# Reshaping a nanobody against a bacterial antidote-like protein

Our target was a bacterial plasmid maintenance system antidote-like protein.

Target sequence: MESADLIPPVHPGEILKEEFLKELGLSHHSLAQSLGVAQRRVDEILEGRSDVDADMALRLARFFGMSPEFWMGIQNHYDLDTAEQKFRSELEAITPLAAPH

Starting nanobody, numbered sequentially along the chain: QVQLVESGGGLVQPGGSLRLSCAASGRTEDIRYMNWVRQPPGKGLEWVSGIIAKYGLTVYADSVEGRFTIIRDNDKKMVYLQMTSLKTEDTAVYYCAKDPLLFIPSRGSEVSEGQGTQVTVSS

Computed backbone of the complex, before any changes:
């Protein structure tokens, strides 16, 4: 229970920070200017406090050249991991539909 | 230096399956990200799938979601792309690459030095 509850899901902001910004030497401010968004919006994503929504995924993909599905895939993974951890007991109470043999 | 060698391509009919292999050698201990990209005939590079090694996180382009699976084999220093339900639009030269920044215009020419592996899906 404790270790499962303490395993943090991978937020897309961590990927953006560790695999993109650090590698390129880009500041939060420079990224926000390039994306055409307020710096607070970038800061919240990098701090794991806001989602990458479709709008942001498109901006990130345009700027970095990756497809939007790269960012949306990371976000989807985070959302599923977070929800699985939060609702595990409720999900385990669901009986899978049994197919006829 | 990291060397990446692709293999496993071939000619298949629509609906068929293939498994591509990417063998990594050299200084592989610092690889943080591996991906498959493809170049359809007469077109530019298209990102297909990636795996972020630190987290085991896999991501896919919408066009291949549910049909392709990226798999990492730590023991063999291998990454695979398991392709199923192949379509004619999947015809391309497939490359594996370690750089997540491959598609930035200033780095667009830094595609993996590997030869790639040809996948042809004939209708």
């Amino acid at each position: 229970m404790e270790s499962a509850d303490l395993i943090p899901p991978v937020h897309p902001g961590e990927i953006l920070k560790e695999e993109f910004l650090k590698e390129l030497g880009l500041s939060h401010h420079s990224l926000a200017q390039s994306l055409g968004v307020a710096q607070r919006r970038v800061d919240e994503i990098l701090e794991g406090r806001s989602d990458v929504d479709a709008d942001m995924a498109l901006r990130l993909a345009r700027f970095f050249g990756m497809s939007p599905e790269f960012w949306m895939g990371i976000q989807n993974h985070y959302d599923l991991d977070t929800a699985e951890q939060k609702f595990r007991s409720e999900l385990e109470a669901i009986t899978p539909l049994a197919a006829p043999h | 230096q990291v060397q990446l060698v692709e293999s496993g391509g071939g000619l298949v009919q629509p609906g068929g399956s293939l498994r591509l292999s990417c063998a990594a050698s050299g200084r592989t201990e610092d690889i943080r990200y591996m991906n498959w990209v493809r170049q359809p005939p007469g077109k530019g590079l298209e990102w297909v799938s990636g795996i972020i090694a630190k987290y085991g996180l896999t991501v896919y382009a919408d066009s291949v979601e549910g049909r392709f699976t990226i798999i990492r084999d730590n023991d063999k220093k291998m990454v695979y792309l398991q392709m199923t339900s192949l379509k004619t639009e999947d015809t391309a030269v497939y490359y594996c690459a370690k750089d997540p920044l491959l598609f930035i215009p200033s780095r667009g020419s830094e595609v993996s030095e590997g030869q790639g592996t040809q996948v042809t899906v004939s209708s």

Every structure and binding effect here was computed, and none was measured.

## 1. L57H+F103W+I104Y

We began with L57H+F103W+I104Y. The binder's L57 had rested on target I74 and H77, and its F103 on target G65 and M66. Its I104 had touched target L24 and F64, making a backbone hydrogen bond with the latter.

Under these replacements, predicted affinity fell sharply, and we kept the starting design. No reliable pose emerged. Perhaps the larger rings did not fit, but we could not single out one replacement.

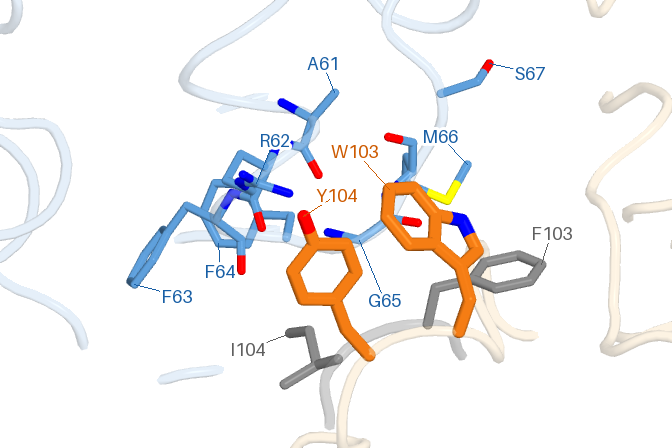
I104Y+F103W laid onto the earlier pose near target F64, G65 and M66, with old side chains gray, new ones orange and target residues blue. Dashes in these pictures mark polar contacts in a single prediction; the discussion ignores those that don't recur across predictions.

## 2. Y33L+K54R+L101H

Before this variant, the binder's Y33 lay against target F70, its K54 formed a salt bridge with target E14, and its L101 touched target F20, E23 and L24.

The Y33L+K54R+L101H form was predicted to perform better than the starting design and became the best design so far. The leucine kept target F70, the arginine paired with target E18, and the histidine retained only target L24. A better fit or a better placed charge may have helped.

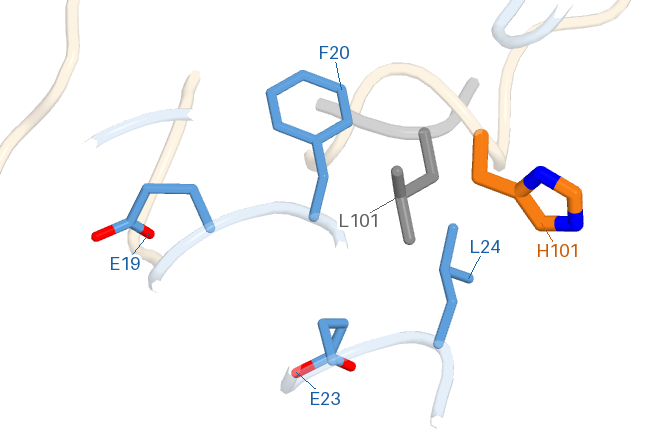
L101H beside target E19, F20, E23 and L24.

## 3. L33Y+P100S

Next came two binder residues that sat on aromatic rings: L33 on target F70, and P100 on target F20.

In this model, L33Y+P100S appeared to leave the binder far worse at binding. It could not be placed with confidence, so we had no contacts to explain the loss.

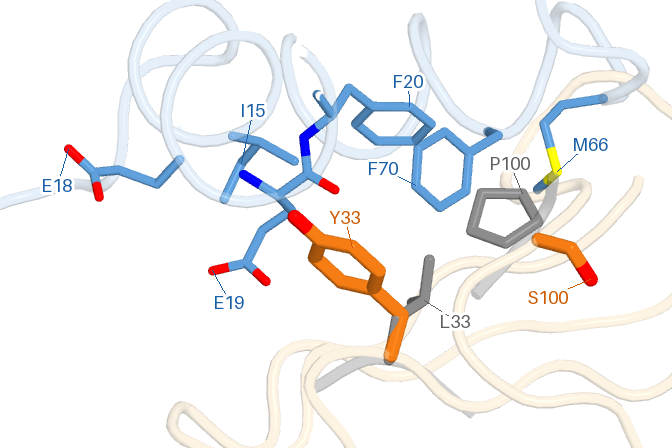
L33Y+P100S laid onto the earlier pose near target F20 and F70.

## 4. L57Q+V59Q+F103N

Here three hydrophobic side chains became amides. The binder's L57 had touched target I74 and H77, its V59 target F70, G73 and I74, and its F103 target G65 and M66.

Under L57Q+V59Q+F103N, computed affinity went down. The new residues lost target I74, F70 and M66, respectively. A new salt bridge from binder K98 to target E23 apparently could not repay the lost hydrophobic packing.

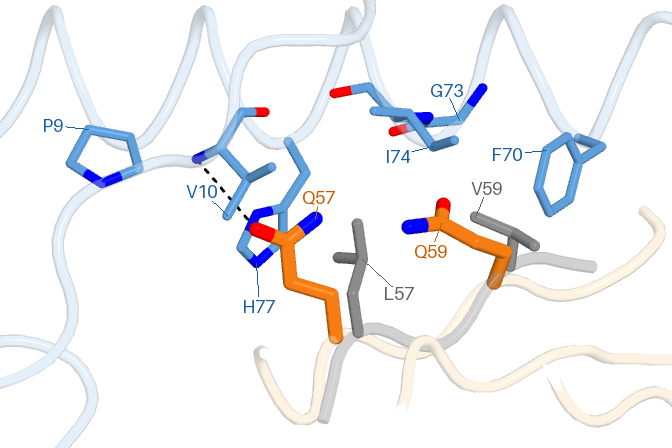
L57Q+V59Q beside target F70, G73, I74 and H77.

## 5. R32E+N35L+P105G

This variant reversed the charge of binder R32, which had formed salt bridges with target E19 and E23. Binder N35 had grazed target M66, and binder P105 had rested on target G65.

The R32E+N35L+P105G form was predicted to perform on a par with the best design so far, and was not kept. The glutamate only brushed target I15, the leucine still grazed target M66, and the glycine had no steady partner. But the pose shifted, bringing binder I52 to target F70, and binder R54 and Y55 to target V10, which may have offset the losses.

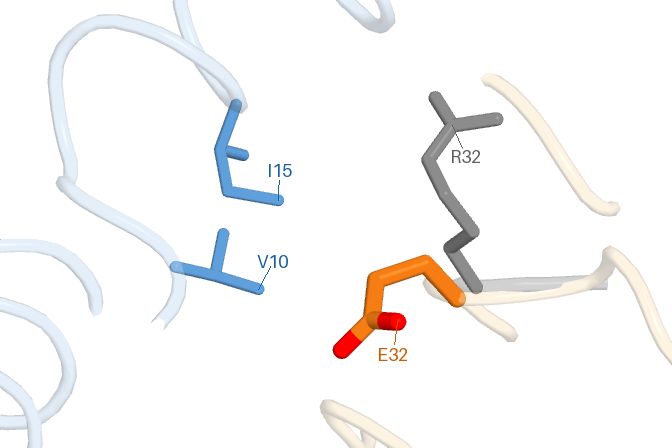
R32E near target V10 and I15, with the old binder laid onto the new pose.

## 6. L57H+H101P+P105L

Going into this variant, binder L57 lay on target I74 and H77, binder H101 on target L24, and binder P105 on target G65.

In the model, L57H+H101P+P105L appeared to make binding much weaker. There was no dependable pose. Moving a proline within the long binding loop might have changed its shape, although L57H had also been part of the first variant.

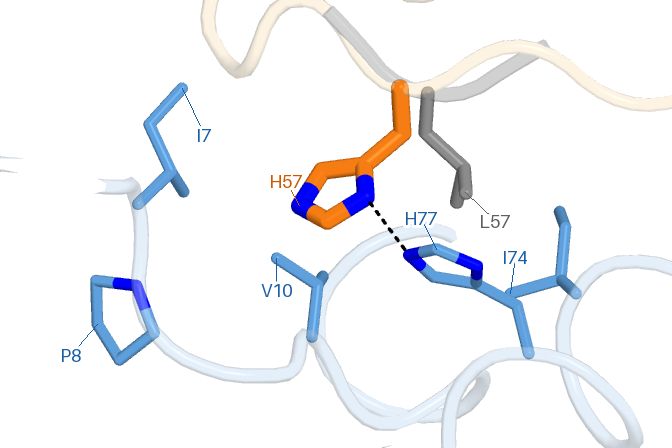
L57H near target V10, I74 and H77.

## 7. I52F+Y55G

Now one side chain grew and another disappeared. Binder I52 had touched target I15 and I74, while binder Y55 had covered target V10, E14 and I15, hydrogen bonding to that glutamate.

Under I52F+Y55G, predicted affinity dropped steeply, and no convincing complex formed. Losing the tyrosine ring was a plausible cause, but so was crowding by the phenylalanine.

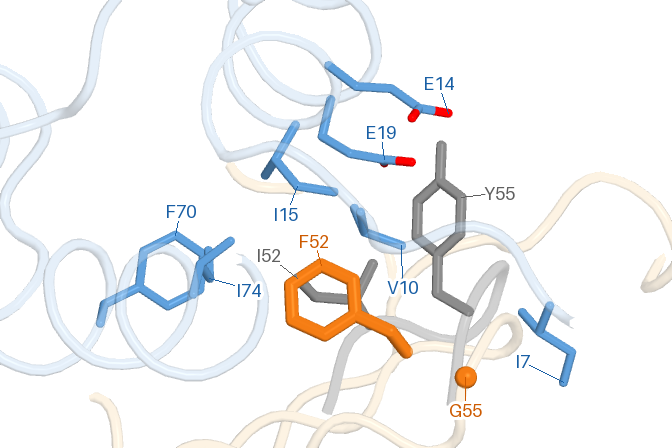
I52F+Y55G near target V10, E14, I15 and I74.

## 8. L57F+V59L+P100Q

What about more bulk at binder L57 and V59, which together covered target F70, G73, I74 and H77? Binder P100, on target F20, changed too.

The L57F+V59L+P100Q form performed worse in the prediction than the best design so far. The phenylalanine traded target I74 for V10, the leucine kept the valine's partners, and the glutamine kept target F20 while hydrogen bonding to the backbone of target E19. Losing the isoleucine contact may have outweighed those additions.

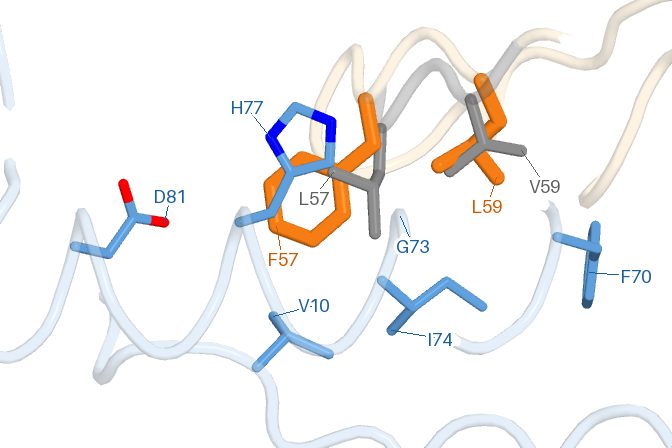
L57F+V59L beside target V10, F70, I74 and H77.

## 9. L57A+P100I+H101D

These replacements removed binder L57 from target I74 and H77, binder P100 from target F20, and binder H101 from target L24.

In this model, L57A+P100I+H101D appeared to leave a poorer binder. The isoleucine spread across target E19, F20, E23 and L24, but the alanine reached only target H77 and the aspartate had no lasting contact. Binder D99 also came near target E19, so both lost packing and repulsion may have contributed.

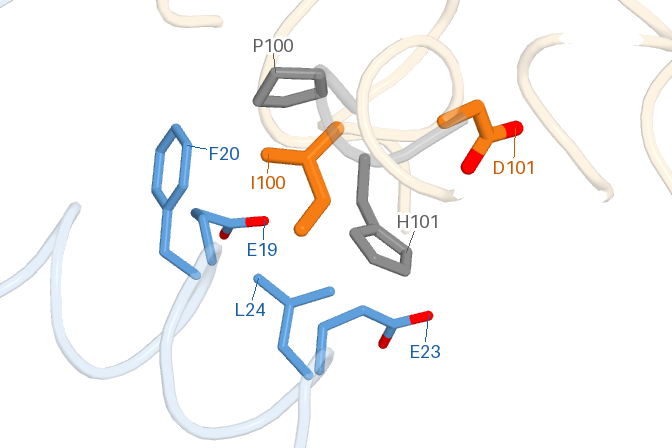
P100I+H101D near target E19, F20, E23 and L24, with the old binder laid onto the new pose.

## 10. L33Y+R54K

This variant restored two starting residues. Binder L33 had been touching target F70, and binder R54 pairing with target E18.

Under L33Y+R54K, modelled affinity declined. The tyrosine still met target F70, but the lysine only skimmed target E18 and E19, and binder W47 lost target M66. That suggested at least one of the leucine and arginine had been useful.

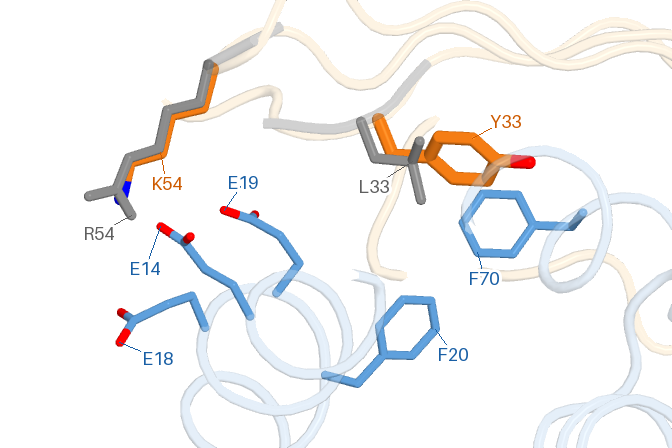
L33Y+R54K near target E18, E19 and F70.

## 11. P100E

Here a single replacement put glutamate in place of binder P100, which had rested on target F20.

The P100E form was predicted to outperform the best design so far, and we carried it forward. The glutamate kept that contact, probably through its methylene groups. Binder R32 gained a hydrogen bond to the backbone of target E19, and binder R54 a salt bridge to its side chain, although binder W47 lost target M66. Removing the rigid proline may have let the interface settle.

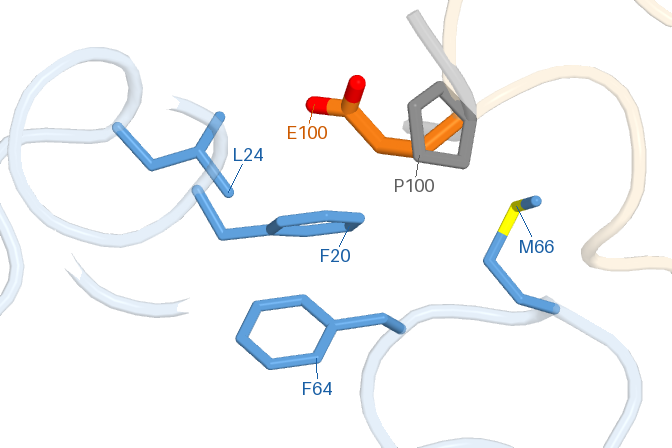
P100E beside target F20, L24, F64 and M66.

## 12. L57D

We then came back to binder L57, still lying on target I74 and H77.

In the model, L57D alone appeared to leave the binder far worse at binding. In a different pose, the aspartate touched target G73 and hydrogen bonded to target H77, but lost target I74. A short, charged side chain probably suited that hydrophobic spot poorly.

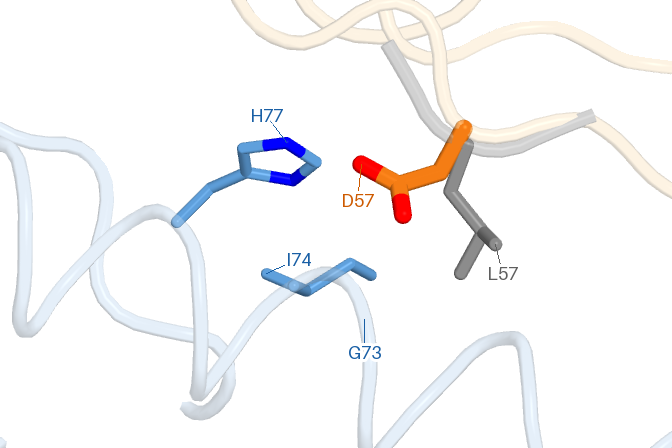
L57D near target G73, I74 and H77, with the old binder laid onto the new pose.

## 13. L33Y

This time tyrosine replaced binder L33, on target F70, with nothing else changed.

Under L33Y, predicted affinity went down. The binder adopted another pose, with the tyrosine against target I15. Tyrosine had reached target F70 in earlier designs, so it could fit, but a smaller aliphatic side chain seemed to fit more comfortably.

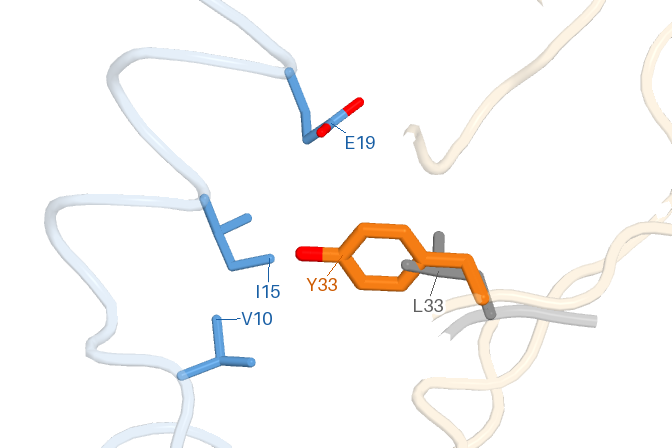
L33Y near target V10, I15 and E19, with the old binder laid onto the new pose.

## 14. L33I+H101R

At this point, binder L33 touched target F70, while binder H101 hardly reached target L24.

The L33I+H101R form was predicted to perform far better than the best design so far, and took its place. The isoleucine contacted both F20 and F70 of the target. Backbone hydrogen bonds joined binder R101 to target F64 and binder L102 to target G65, and binder E100 gained packing against target F64. Binder R32 lost its salt bridge to target E23. Fuller packing and backbone pairing probably outweighed that, though neither replacement could take sole credit.

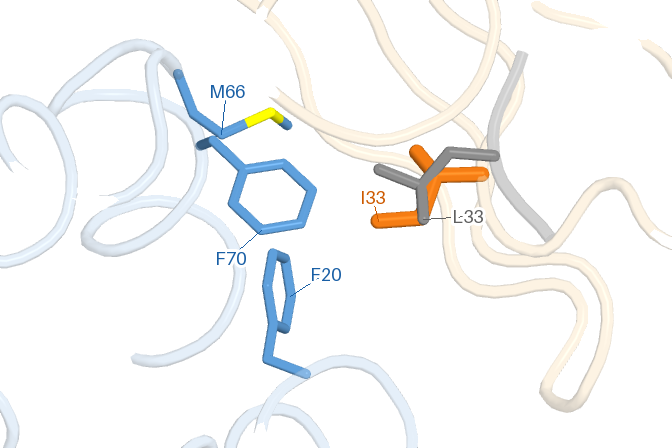
L33I beside target F20, M66 and F70.

## 15. N35Q

Binder N35, in only glancing contact with target M66, grew by one methylene group.

In this model, N35Q appeared to weaken binding. The glutamine did settle against target M66, but binder E100 lost target L24, F64 and M66. The longer side chain may have gained its contact by displacing a more useful neighbor.

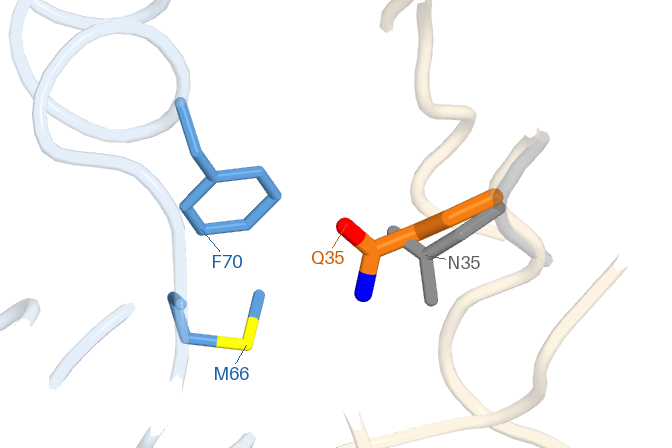
N35Q beside target M66 and F70.

## 16. A53W+L57A+P105G

Of these binder residues, A53 had no steady partner, L57 lay on target I74 and H77, and P105 just brushed target R62.

Under A53W+L57A+P105G, computed affinity fell. None of the new residues held a stable contact, and binder I52 lost target E19. Removing the leucine's packing was again a likely contributor.

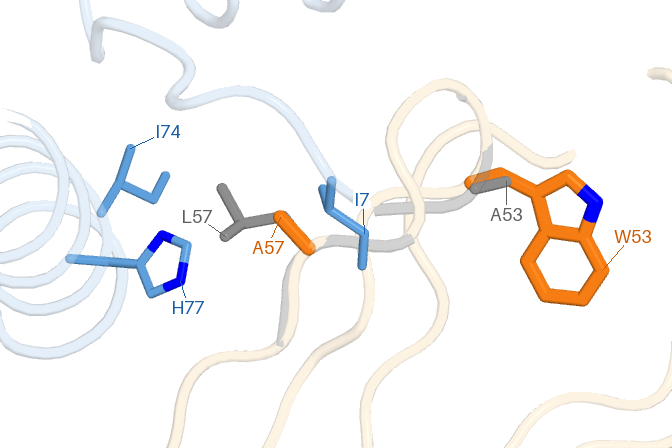
A53W+L57A with target I7, I74 and H77.

## 17. R101K

Binder R101 had bonded to target F64 through its backbone. Did its side chain matter, if the charge stayed the same?

The R101K form was predicted to perform worse than the best design so far. The lysine made no steady contact, and the backbone bond from binder L102 to target G65 vanished too. Arginine may have supported the loop's shape, although the contacts did not show how.

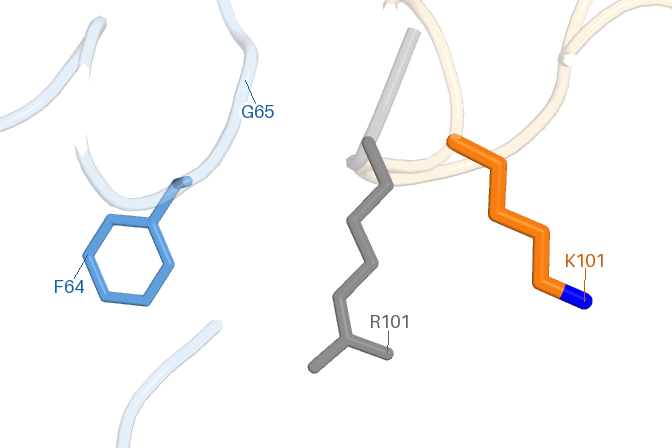
R101K near target F64 and G65.

## 18. I33K+R54N

Binder I33 had lain against target F20 and F70, and binder R54 had formed a salt bridge with target E19.

In the model, I33K+R54N appeared to leave the binder much worse at binding, with no trustworthy pose. Putting a charge against hydrophobic rings, removing the salt bridge, or both could have been responsible.

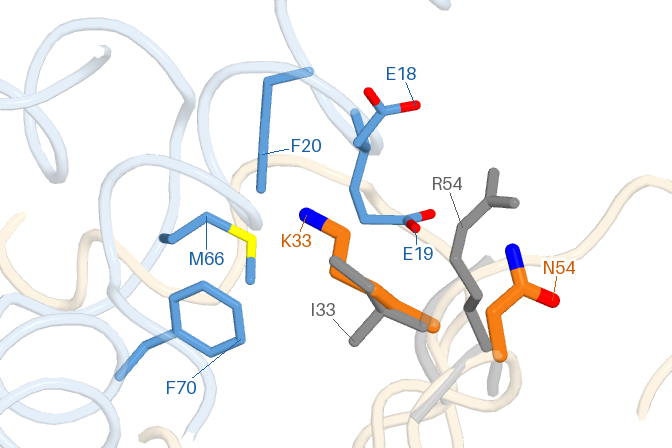
I33K+R54N laid onto the earlier pose near target E19, F20 and F70.

## What the predictions favored

The best design overall was variant 14. It carried Y33I+K54R+P100E+L101R relative to the start and was predicted to bind far better, with a confidently modelled interface.

Final sequence: QVQLVESGGGLVQPGGSLRLSCAASGRTEDIRIMNWVRQPPGKGLEWVSGIIARYGLTVYADSVEGRFTIIRDNDKKMVYLQMTSLKTEDTAVYYCAKDERLFIPSRGSEVSEGQGTQVTVSS

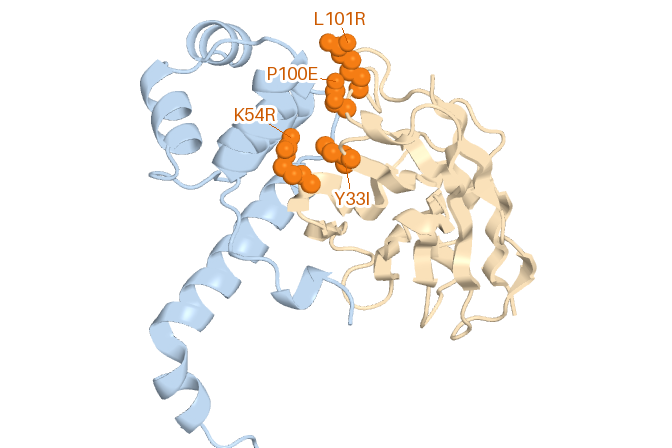
The final complex, with the target pale blue, the binder pale orange and the side chains that differ from the start as orange spheres.

So what did this target want? On its hydrophobic helical surface, the predictions favored medium-sized aliphatic side chains: binder I33 against target F20 and F70, and binder L57 against target I74 and H77. The binder's W47, I52, Y55, V59 and F103 extended the packing, though none was replaced alone.

Along the acidic stretch, they favored positive charges and hydrogen bond donors, with binder R32 and R54 at target E19 and binder Y55 at target E14, although one variant gave up R32 without a net cost. In the binder's long loop, they preferred glutamate to proline at 100 and arginine to lysine at 101, with the backbone of 101 and 102 paired to target F64 and G65.

The clearest things to avoid in the binder were aspartate at 57, tyrosine at 33, glutamine at 35 and lysine at 101, each of which lowered predicted binding on its own. Combined replacements also cautioned against a charge at 33, losing the ring at 55, and larger rings at 103 and 104. And every variant that gave up the leucine at 57 was predicted to bind less well.